# Reading the interface between a minibinder and SirA

A tyrosine that offers both an aromatic surface and hydrogen bonds marks this site on SirA, the sporulation inhibitor of replication protein from Virgibacillus. The binder is a 71-residue miniprotein. Nothing here was measured: every structure and outcome is a prediction.

Target sequence: MYTYSVYWINEEVAKHYFHKSDILYRFLRDYQNNPDRIDLITQFEYITNSFSEKKLVTHFKKQYREQKVLIKINSPRIEIYKDTTSISLHISEKQLEFRCKTLQDAEEILFPILRKFQPILFITGINIDNYGWISPVIISSNYQEKQVLYSHL

Starting binder: NQPFILPDYDDDEDYKYVAEFVLRFEDGVEKKLKFRLKEEEQFDKLLDFIRKFAEKRGAELVEVELRRRKR

Predicted structure:
């Protein structure tokens, strides 16, 4: 099982760092690992937008009902089930956190729904050295064939 | 609008200003915050943000400085 964080990056910041995702990743890793550093917290809050749990839950209910995907909502936690695949999602104001066996599972049952909600999301591994944007805003079709996360555009 | 540059992580030389803030917390501890800006007009937006950040945490903004980058 791998754990990932999802951040809603401010549009101007996302435009600047879209092709420098390694820099954004290093910053976010340091923010995650240094919870008492006020300088990192300040920068993090400045470059990120806040999620609304209510809006997200409403969006998930609508989208997953249409796709006949079972969800179990125990706020602030959502569990998503399809066939033998499950994803656990935790909602916070400044991040989402999800657990999955593979990112392909997340691409099948989570990422399309998240993209419809907000296409400017940056994803970082917590216990795996992987990161990238959820949406290929300026990506060729060749990048989309095998990519789940877009970090080298 | 010009994007904010992450200090300590981004070696981008496309910044023209450094903004520094000192926050004093209720326990008397002072913390210095440093930002790199591409344009002077970004400073007002950042200052408004820092004031709100400090208020939310019960901290006082005790120093503010905007400097031009020397080359």
């Amino acid at each position: 099982m791998y754990t990932y964080s999802v951040y809603w990056i401010n549009e101007e910041v996302a435009k600047h760092y879209f092709h420098k995702s390694d820099i954004l990743y290093r910053f976010l890793r340091d923010y995650q690992n240094n919870p008492d550093r006020i300088d990192l917290i300040t920068q993090f809050e400045y470059i990120t937008n806040s999620f609304s749990e209510k809006k997200l839950v409403t969006h998930f209910k609508k989208q997953y009902r249409e796709q006949k995907v079972l969800i179990k909502i125990n706020s602030p936690r959502i569990e998503i089930y399809k066939d033998t695949t499950s994803i656990s999602l935790h909602i916070s104001e400044k991040q989402l956190e999800f657990r999955c066996k593979t990112l392909q599972d997340a691409e099948e049952i989570l990422f399309p729904i998240l993209r419809k909600f907000q296409p400017i999301l940056f994803i970082t591994g917590i216990n795996i050295d992987n990161y990238g944007w959820i949406s290929p805003v300026i990506i060729s079709s060749n990048y989309q064939e095998k990519q789940v996360l877009y970090s080298h555009l | 609008n010009q994007p904010f540059i992450l200090p300590d992580y981004d070696d981008d030389e496309d910044y023209k200003y450094v903004a520094e803030f000192v926050l004093r917390f209720e326990d008397g501890v002072e913390k210095k915050l440093k930002f790199r800006l591409k344009e002077e007009e970004q400073f007002d937006k950042l200052l408004d943000f820092i004031r709100k950040f400090a208020e939310k945490r019960g901290a006082e903004l005790v120093e503010v400085e905007l400097r031009r980058r020397k080359r």

That tyrosine, SirA's Tyr17, meets the binder's N-terminal loop, while two binder strands and a helix cover the target helix spanning Ile38 to Ile47. Each mutant is made from and compared with the parent, the best design so far. Substitutions are always in the binder and carry forward only where stated.

## Leu6→Met + Phe49→Gly

Loop residue Leu6 touches target Tyr17, Leu24 and Phe27, and helical Phe49 touches target Glu45 and Tyr46. What do methionine and glycine do?

Prediction: Computed binding drops sharply, and no reliable binding mode emerges. Glycine probably costs packing and helix stability, though methionine may contribute.

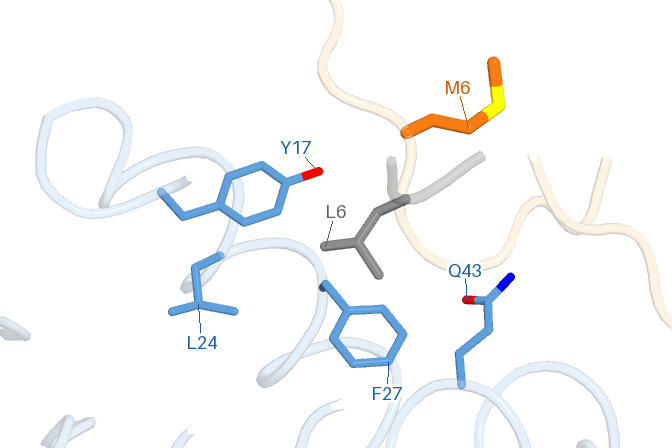
Leu6→Met overlaid on the parent's pose, with the old side chain gray, the new one orange, and target Tyr17, Leu24, Phe27 and Gln43 blue. Dashes in these pictures mark polar contacts in a single prediction; some don't hold up in repeat predictions, and the text doesn't count them.

## Tyr9→Phe

In the loop, Tyr9 contacts target Arg26, Phe27 and Leu40 and hydrogen-bonds to Asp30. What follows removal of its hydroxyl?

Prediction: Modelled affinity is about the same. Phe9 rests against target Ile23 and Phe27, suggesting that ring packing can compensate for lost hydrogen bonds.

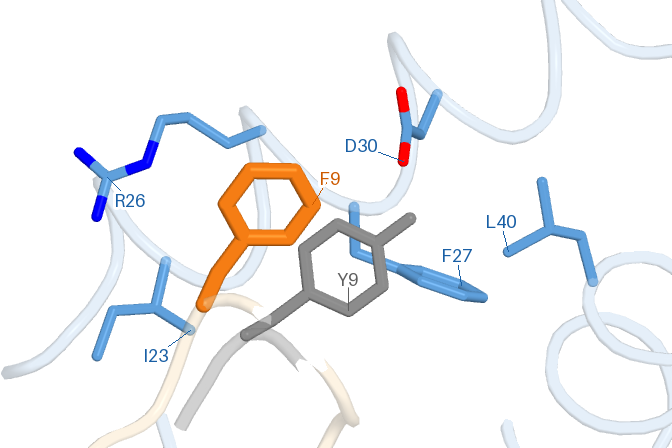
Tyr9→Phe beside target Ile23, Arg26, Phe27, Asp30 and Leu40.

## Leu33→Val

Leu33, on the second strand, meets target Ile38, Asp39 and Thr42. How does the shorter valine fare?

Prediction: Computed binding holds steady. Val33 keeps Asp39 and Thr42, and a new backbone hydrogen bond from binder Lys34 to target Gln43 may offset the contacts lost.

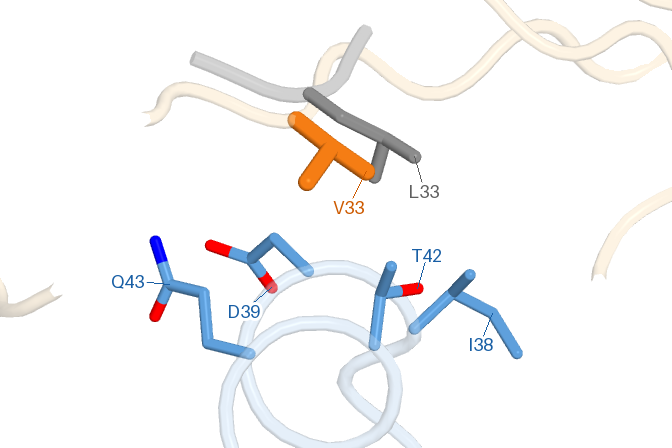
Leu33→Val with target Ile38, Asp39, Thr42 and Gln43.

## Phe49→Tyr

Phe49 lies against target Glu45 and Tyr46. What if its ring gains a hydroxyl?

Prediction: The substitution is expected to hurt badly, leaving the binder's placement uncertain. The position may not accommodate the extra length or polarity.

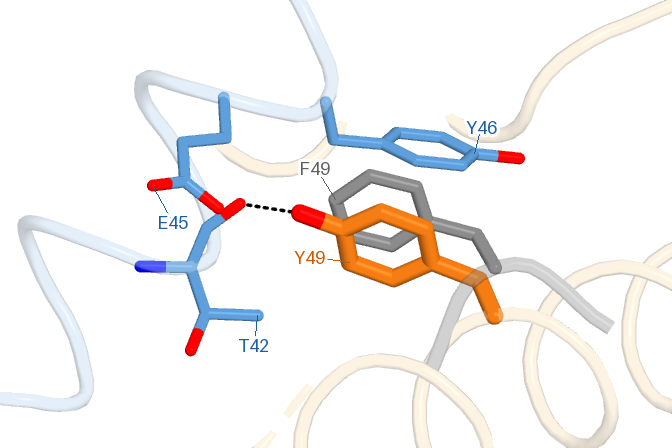
Phe49→Tyr near target Thr42, Glu45 and Tyr46.

## Asp10→Val + Leu33→Ser

Loop residue Asp10 hydrogen-bonds to target Tyr17, touches Ile23 and forms a salt bridge with Lys20. Leu33 covers target Ile38, Asp39 and Thr42. How do valine and serine compare?

Prediction: Predicted affinity is lower, with no dependable pose. Serine may be too small and polar for the strand's packing role, but the effects cannot be separated.

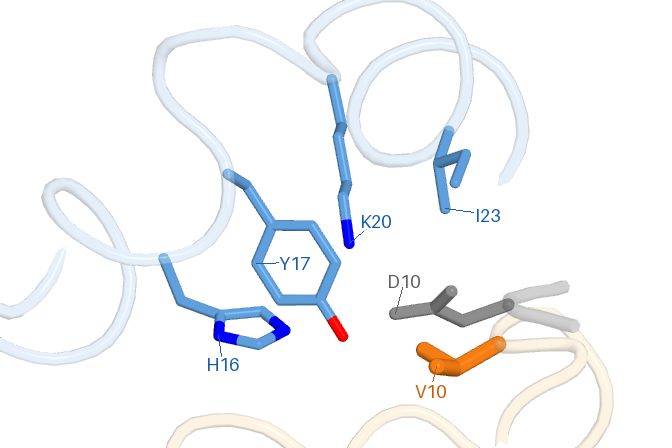
Asp10→Val with target His16, Tyr17, Lys20 and Ile23.

## Asp10→Gly + Lys38→Leu

Asp10 engages target Tyr17, Lys20 and Ile23, while the binder's loop residue Lys38 only grazes target His16. What happens with glycine and leucine?

Prediction: Little change in binding is expected. Neither new residue holds a lasting contact, but binder Asp12 and Asp14 reach target His16, perhaps making up for Asp10.

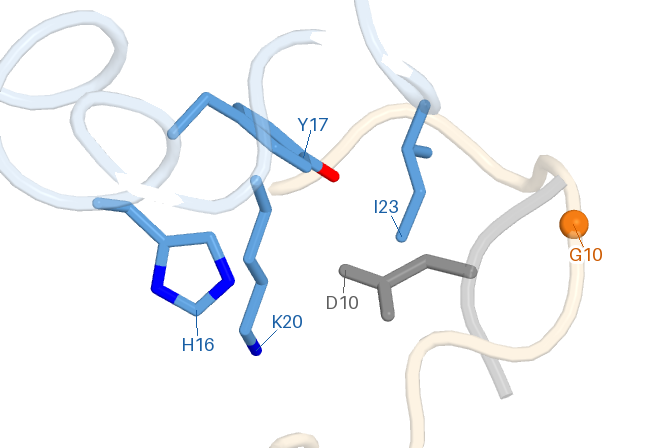
Asp10→Gly beside target His16, Tyr17, Lys20 and Ile23.

## Pro7→Ser + Phe49→Val

Pro7, in the loop, rests on target Gln43, and Phe49 on target Glu45 and Tyr46. What do serine and valine do?

Prediction: The pair is predicted to stabilize the complex greatly, and this mutant becomes the parent. Ser7 makes a backbone hydrogen bond to Gln43, and Val49 adds target Thr42 to the old ring's partners. Binder Leu6 gains target Ile47 and binder Phe4 a backbone hydrogen bond to target Tyr17, although Asp10 loses its salt bridge. A freer loop and a smaller helix residue may allow closer seating, but neither can be credited alone.

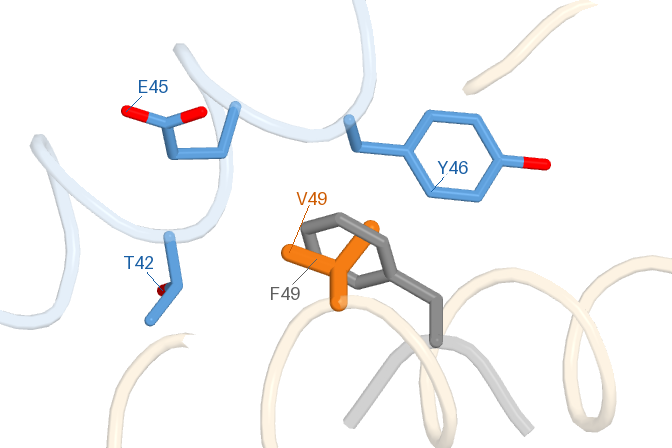
Phe49→Val against target Thr42, Glu45 and Tyr46.

## Phe4→Ile

Besides its backbone bond to target Tyr17, loop residue Phe4 nestles against target Gln43, Tyr46 and Ile47. How does isoleucine compare?

Prediction: Computed binding goes down steeply. Ile4 retains Gln43 and Tyr46 but loses Ile47 and the hydrogen bond, so the ring's reach probably matters.

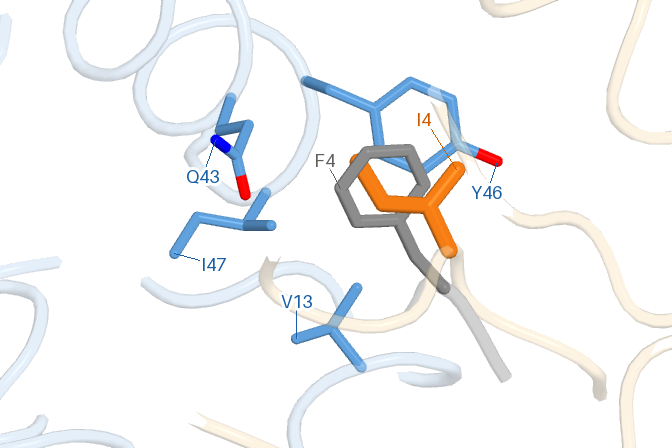
Phe4→Ile among target Val13, Gln43, Tyr46 and Ile47.

## Leu6→Phe + Phe53→Trp

Leu6 sits among target Tyr17, Leu24, Phe27 and Ile47, and helical Phe53 covers target Ile38, Ile41 and Thr42. What if both grow?

Prediction: Predicted affinity is far lower, and the complex has no convincing arrangement. Crowding at either position is plausible.

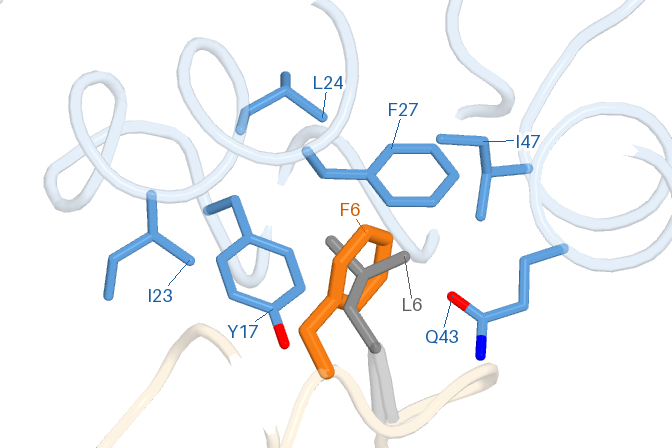
Leu6→Phe with target Tyr17, Leu24, Phe27 and Ile47.

## Phe4→Trp + Phe35→Glu

Phe4 contacts target Gln43, Tyr46 and Ile47, and Phe35, on the second strand, also meets Gln43. What comes of tryptophan and glutamate?

Prediction: Together they are predicted to destabilize the complex severely, and its geometry is unresolved. Tryptophan may be too bulky, or glutamate may bury a charge.

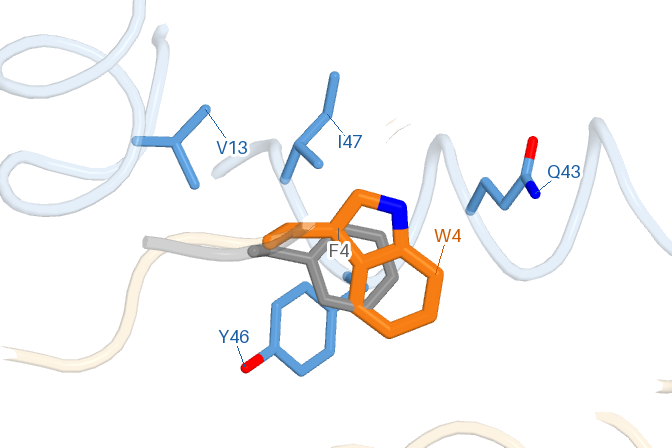
Phe4→Trp near target Val13, Gln43, Tyr46 and Ile47.

## Phe4→Asn

What happens when a small amide replaces the Phe4 ring against target Gln43, Tyr46 and Ile47?

Prediction: Asparagine is expected to hurt. Asn4 finds no stable partner, binder Ile5 picks up Gln43 and Tyr46, and binder Leu6 loses target Leu24 and Ile47. The loop apparently slips without its aromatic anchor.

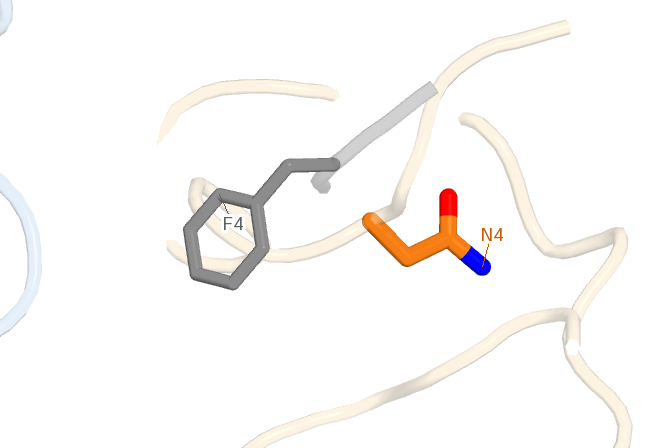
Phe4→Asn with the parent overlaid on the new pose and no target residue near enough to draw.

## Leu6→Phe + Leu46→Ile

Leu6 contacts target Tyr17, Leu24, Phe27 and Ile47, while the binder's helical Leu46 touches target Tyr46. How do phenylalanine and isoleucine fare?

Prediction: Computed binding falls a long way, without a trustworthy pose. Both mutants carrying Phe6 fare poorly, hinting at a size limit, though neither isolates it.

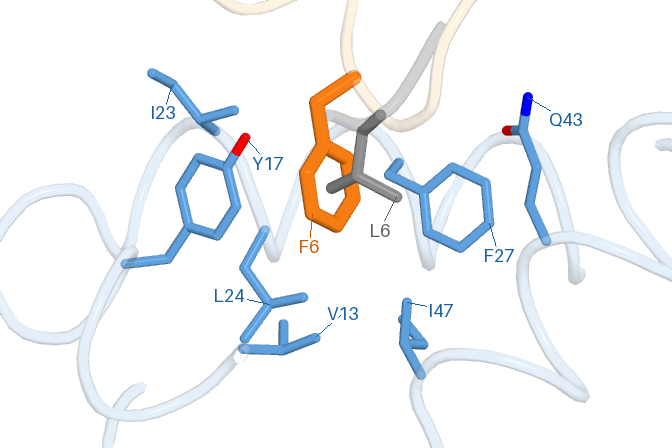
Leu6→Phe amid target Val13, Tyr17, Leu24, Phe27 and Ile47.

## Pro3→Phe + Phe4→Leu

Loop residue Pro3 leans on target His16, and Phe4 on target Gln43, Tyr46 and Ile47. What if the ring comes one position earlier, followed by leucine?

Prediction: Much lower affinity is predicted, and the binder cannot be placed reliably. Losing Phe4 could explain this, as could losing proline's rigidity.

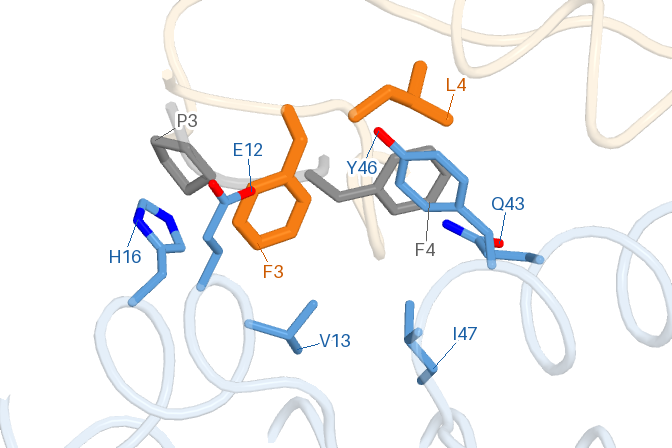
Pro3→Phe + Phe4→Leu with target His16, Gln43, Tyr46 and Ile47.

## Ser7→Tyr + Arg57→Val

Ser7 has a backbone hydrogen bond to target Gln43, and helical Arg57 now just brushes target Pro35 and Ile41. What do tyrosine and valine bring?

Prediction: The pair is expected to hurt greatly. No clear pose offers contacts to explain why, though a large ring may disturb the loop.

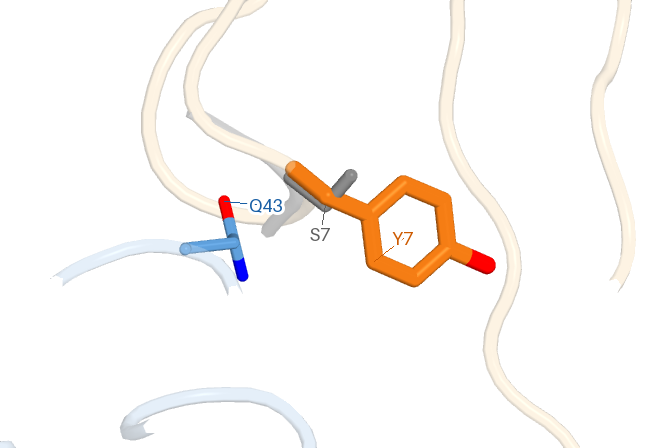
Ser7→Tyr beside target Gln43.

## Ser7→Phe

What if Ser7, the backbone partner of target Gln43, becomes phenylalanine with no other substitution?

Prediction: This is predicted to destabilize the complex strongly. Phe7 contacts target Tyr17, Leu24, Phe27 and Ile47, which are Leu6's partners in the parent, while binder Pro3 loses target His16. The ring seems to pull the loop out of register.

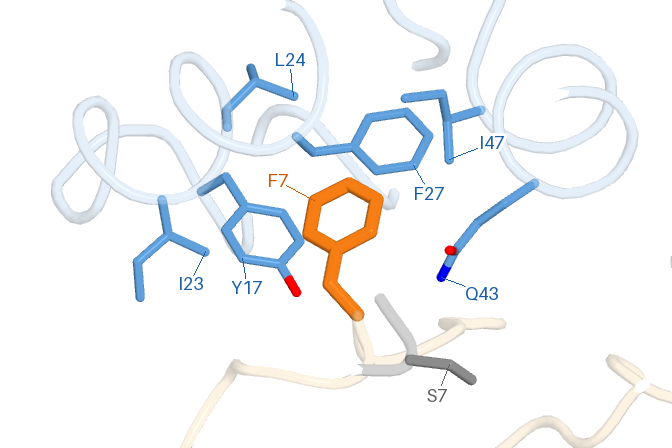
Ser7→Phe among target Tyr17, Leu24, Phe27 and Ile47.

## Phe25→Glu

Phe25, on the first strand, touches target Ile38. How does glutamate do there?

Prediction: Computed binding goes down sharply, and docking becomes uncertain. A charge probably suits neither the nonpolar Ile38 nor the binder's own packing.

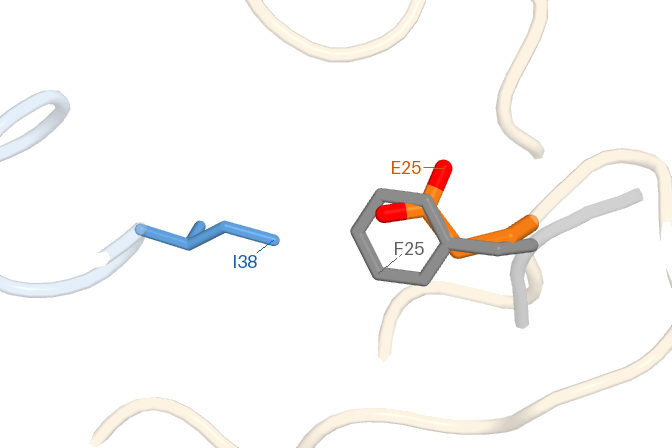
Phe25→Glu next to target Ile38.

## Val49→Thr

Val49 meets target Thr42, Glu45 and Tyr46. What follows when a hydroxyl replaces one methyl group?

Prediction: Predicted affinity is far lower, with no well-defined pose. Because the shapes are so alike, burying a polar group is the likely cost.

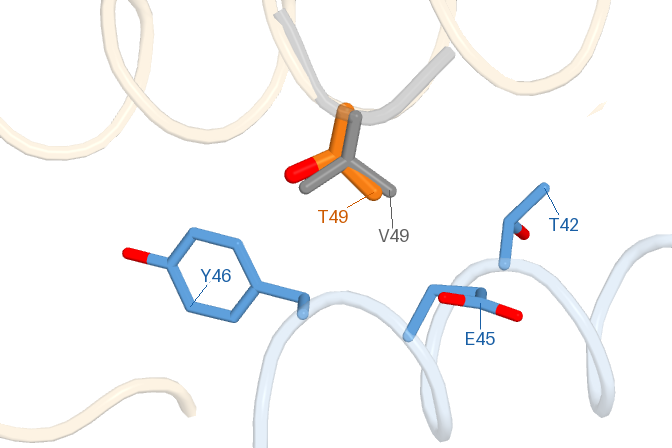
Val49→Thr with target Thr42, Glu45 and Tyr46.

## Phe53→Ile

Phe53 spans target Ile38, Ile41 and Thr42. How does the smaller, branched isoleucine compare?

Prediction: Computed binding goes up, and the substitution is kept. Ile53 holds Ile41 and Thr42, while binder Arg57 reaches Ile38 and binder Phe35 regains Thr42. Less bulk may let these neighbors settle closer, although Val49 loses target Tyr46.

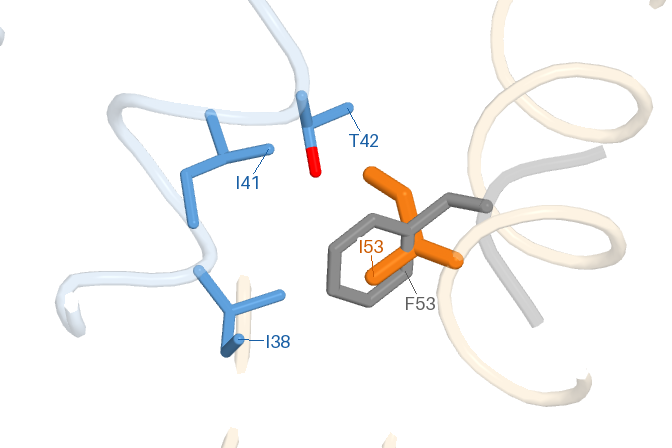
Phe53→Ile against target Ile38, Ile41 and Thr42.

## What SirA wants from a binder

The best design carries Pro7→Ser + Phe49→Val + Phe53→Ile, and its predicted affinity is far higher than the starting binder's.

Final binder: NQPFILSDYDDDEDYKYVAEFVLRFEDGVEKKLKFRLKEEEQFDKLLDVIRKIAEKRGAELVEVELRRRKR

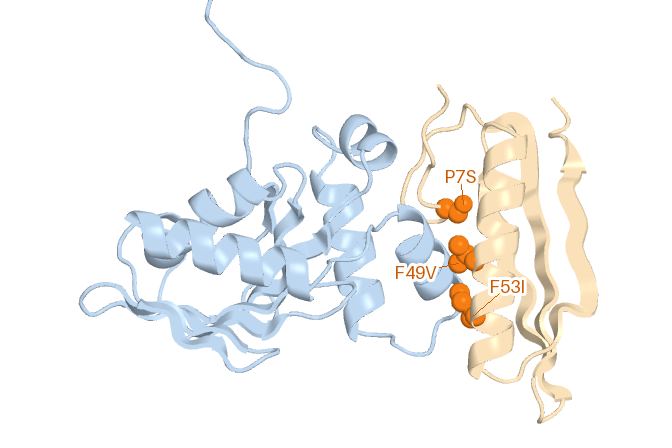
The final complex, with the target pale blue, the binder pale orange and the substituted side chains as orange spheres.

The predictions favor a loop with two hydrophobic anchors: Phe4 against target Gln43, Tyr46 and Ile47, and Leu6 among target Tyr17, Leu24, Phe27 and Ile47. A small serine suits binder position 7, with its backbone bond to target Gln43. Along the target helix, they favor compact nonpolar side chains at binder positions 49 and 53, with Phe25 kept against target Ile38.

Binder positions 9, 10 and 33 look more forgiving, accepting phenylalanine, glycine (tested alongside Lys38→Leu) and valine, respectively. The predictions argue against replacing Phe4, an aromatic ring at 7, a hydroxyl at 49 and a negative charge at 25. Extra bulk at 6 also looks unfavorable, though that evidence comes only from paired substitutions.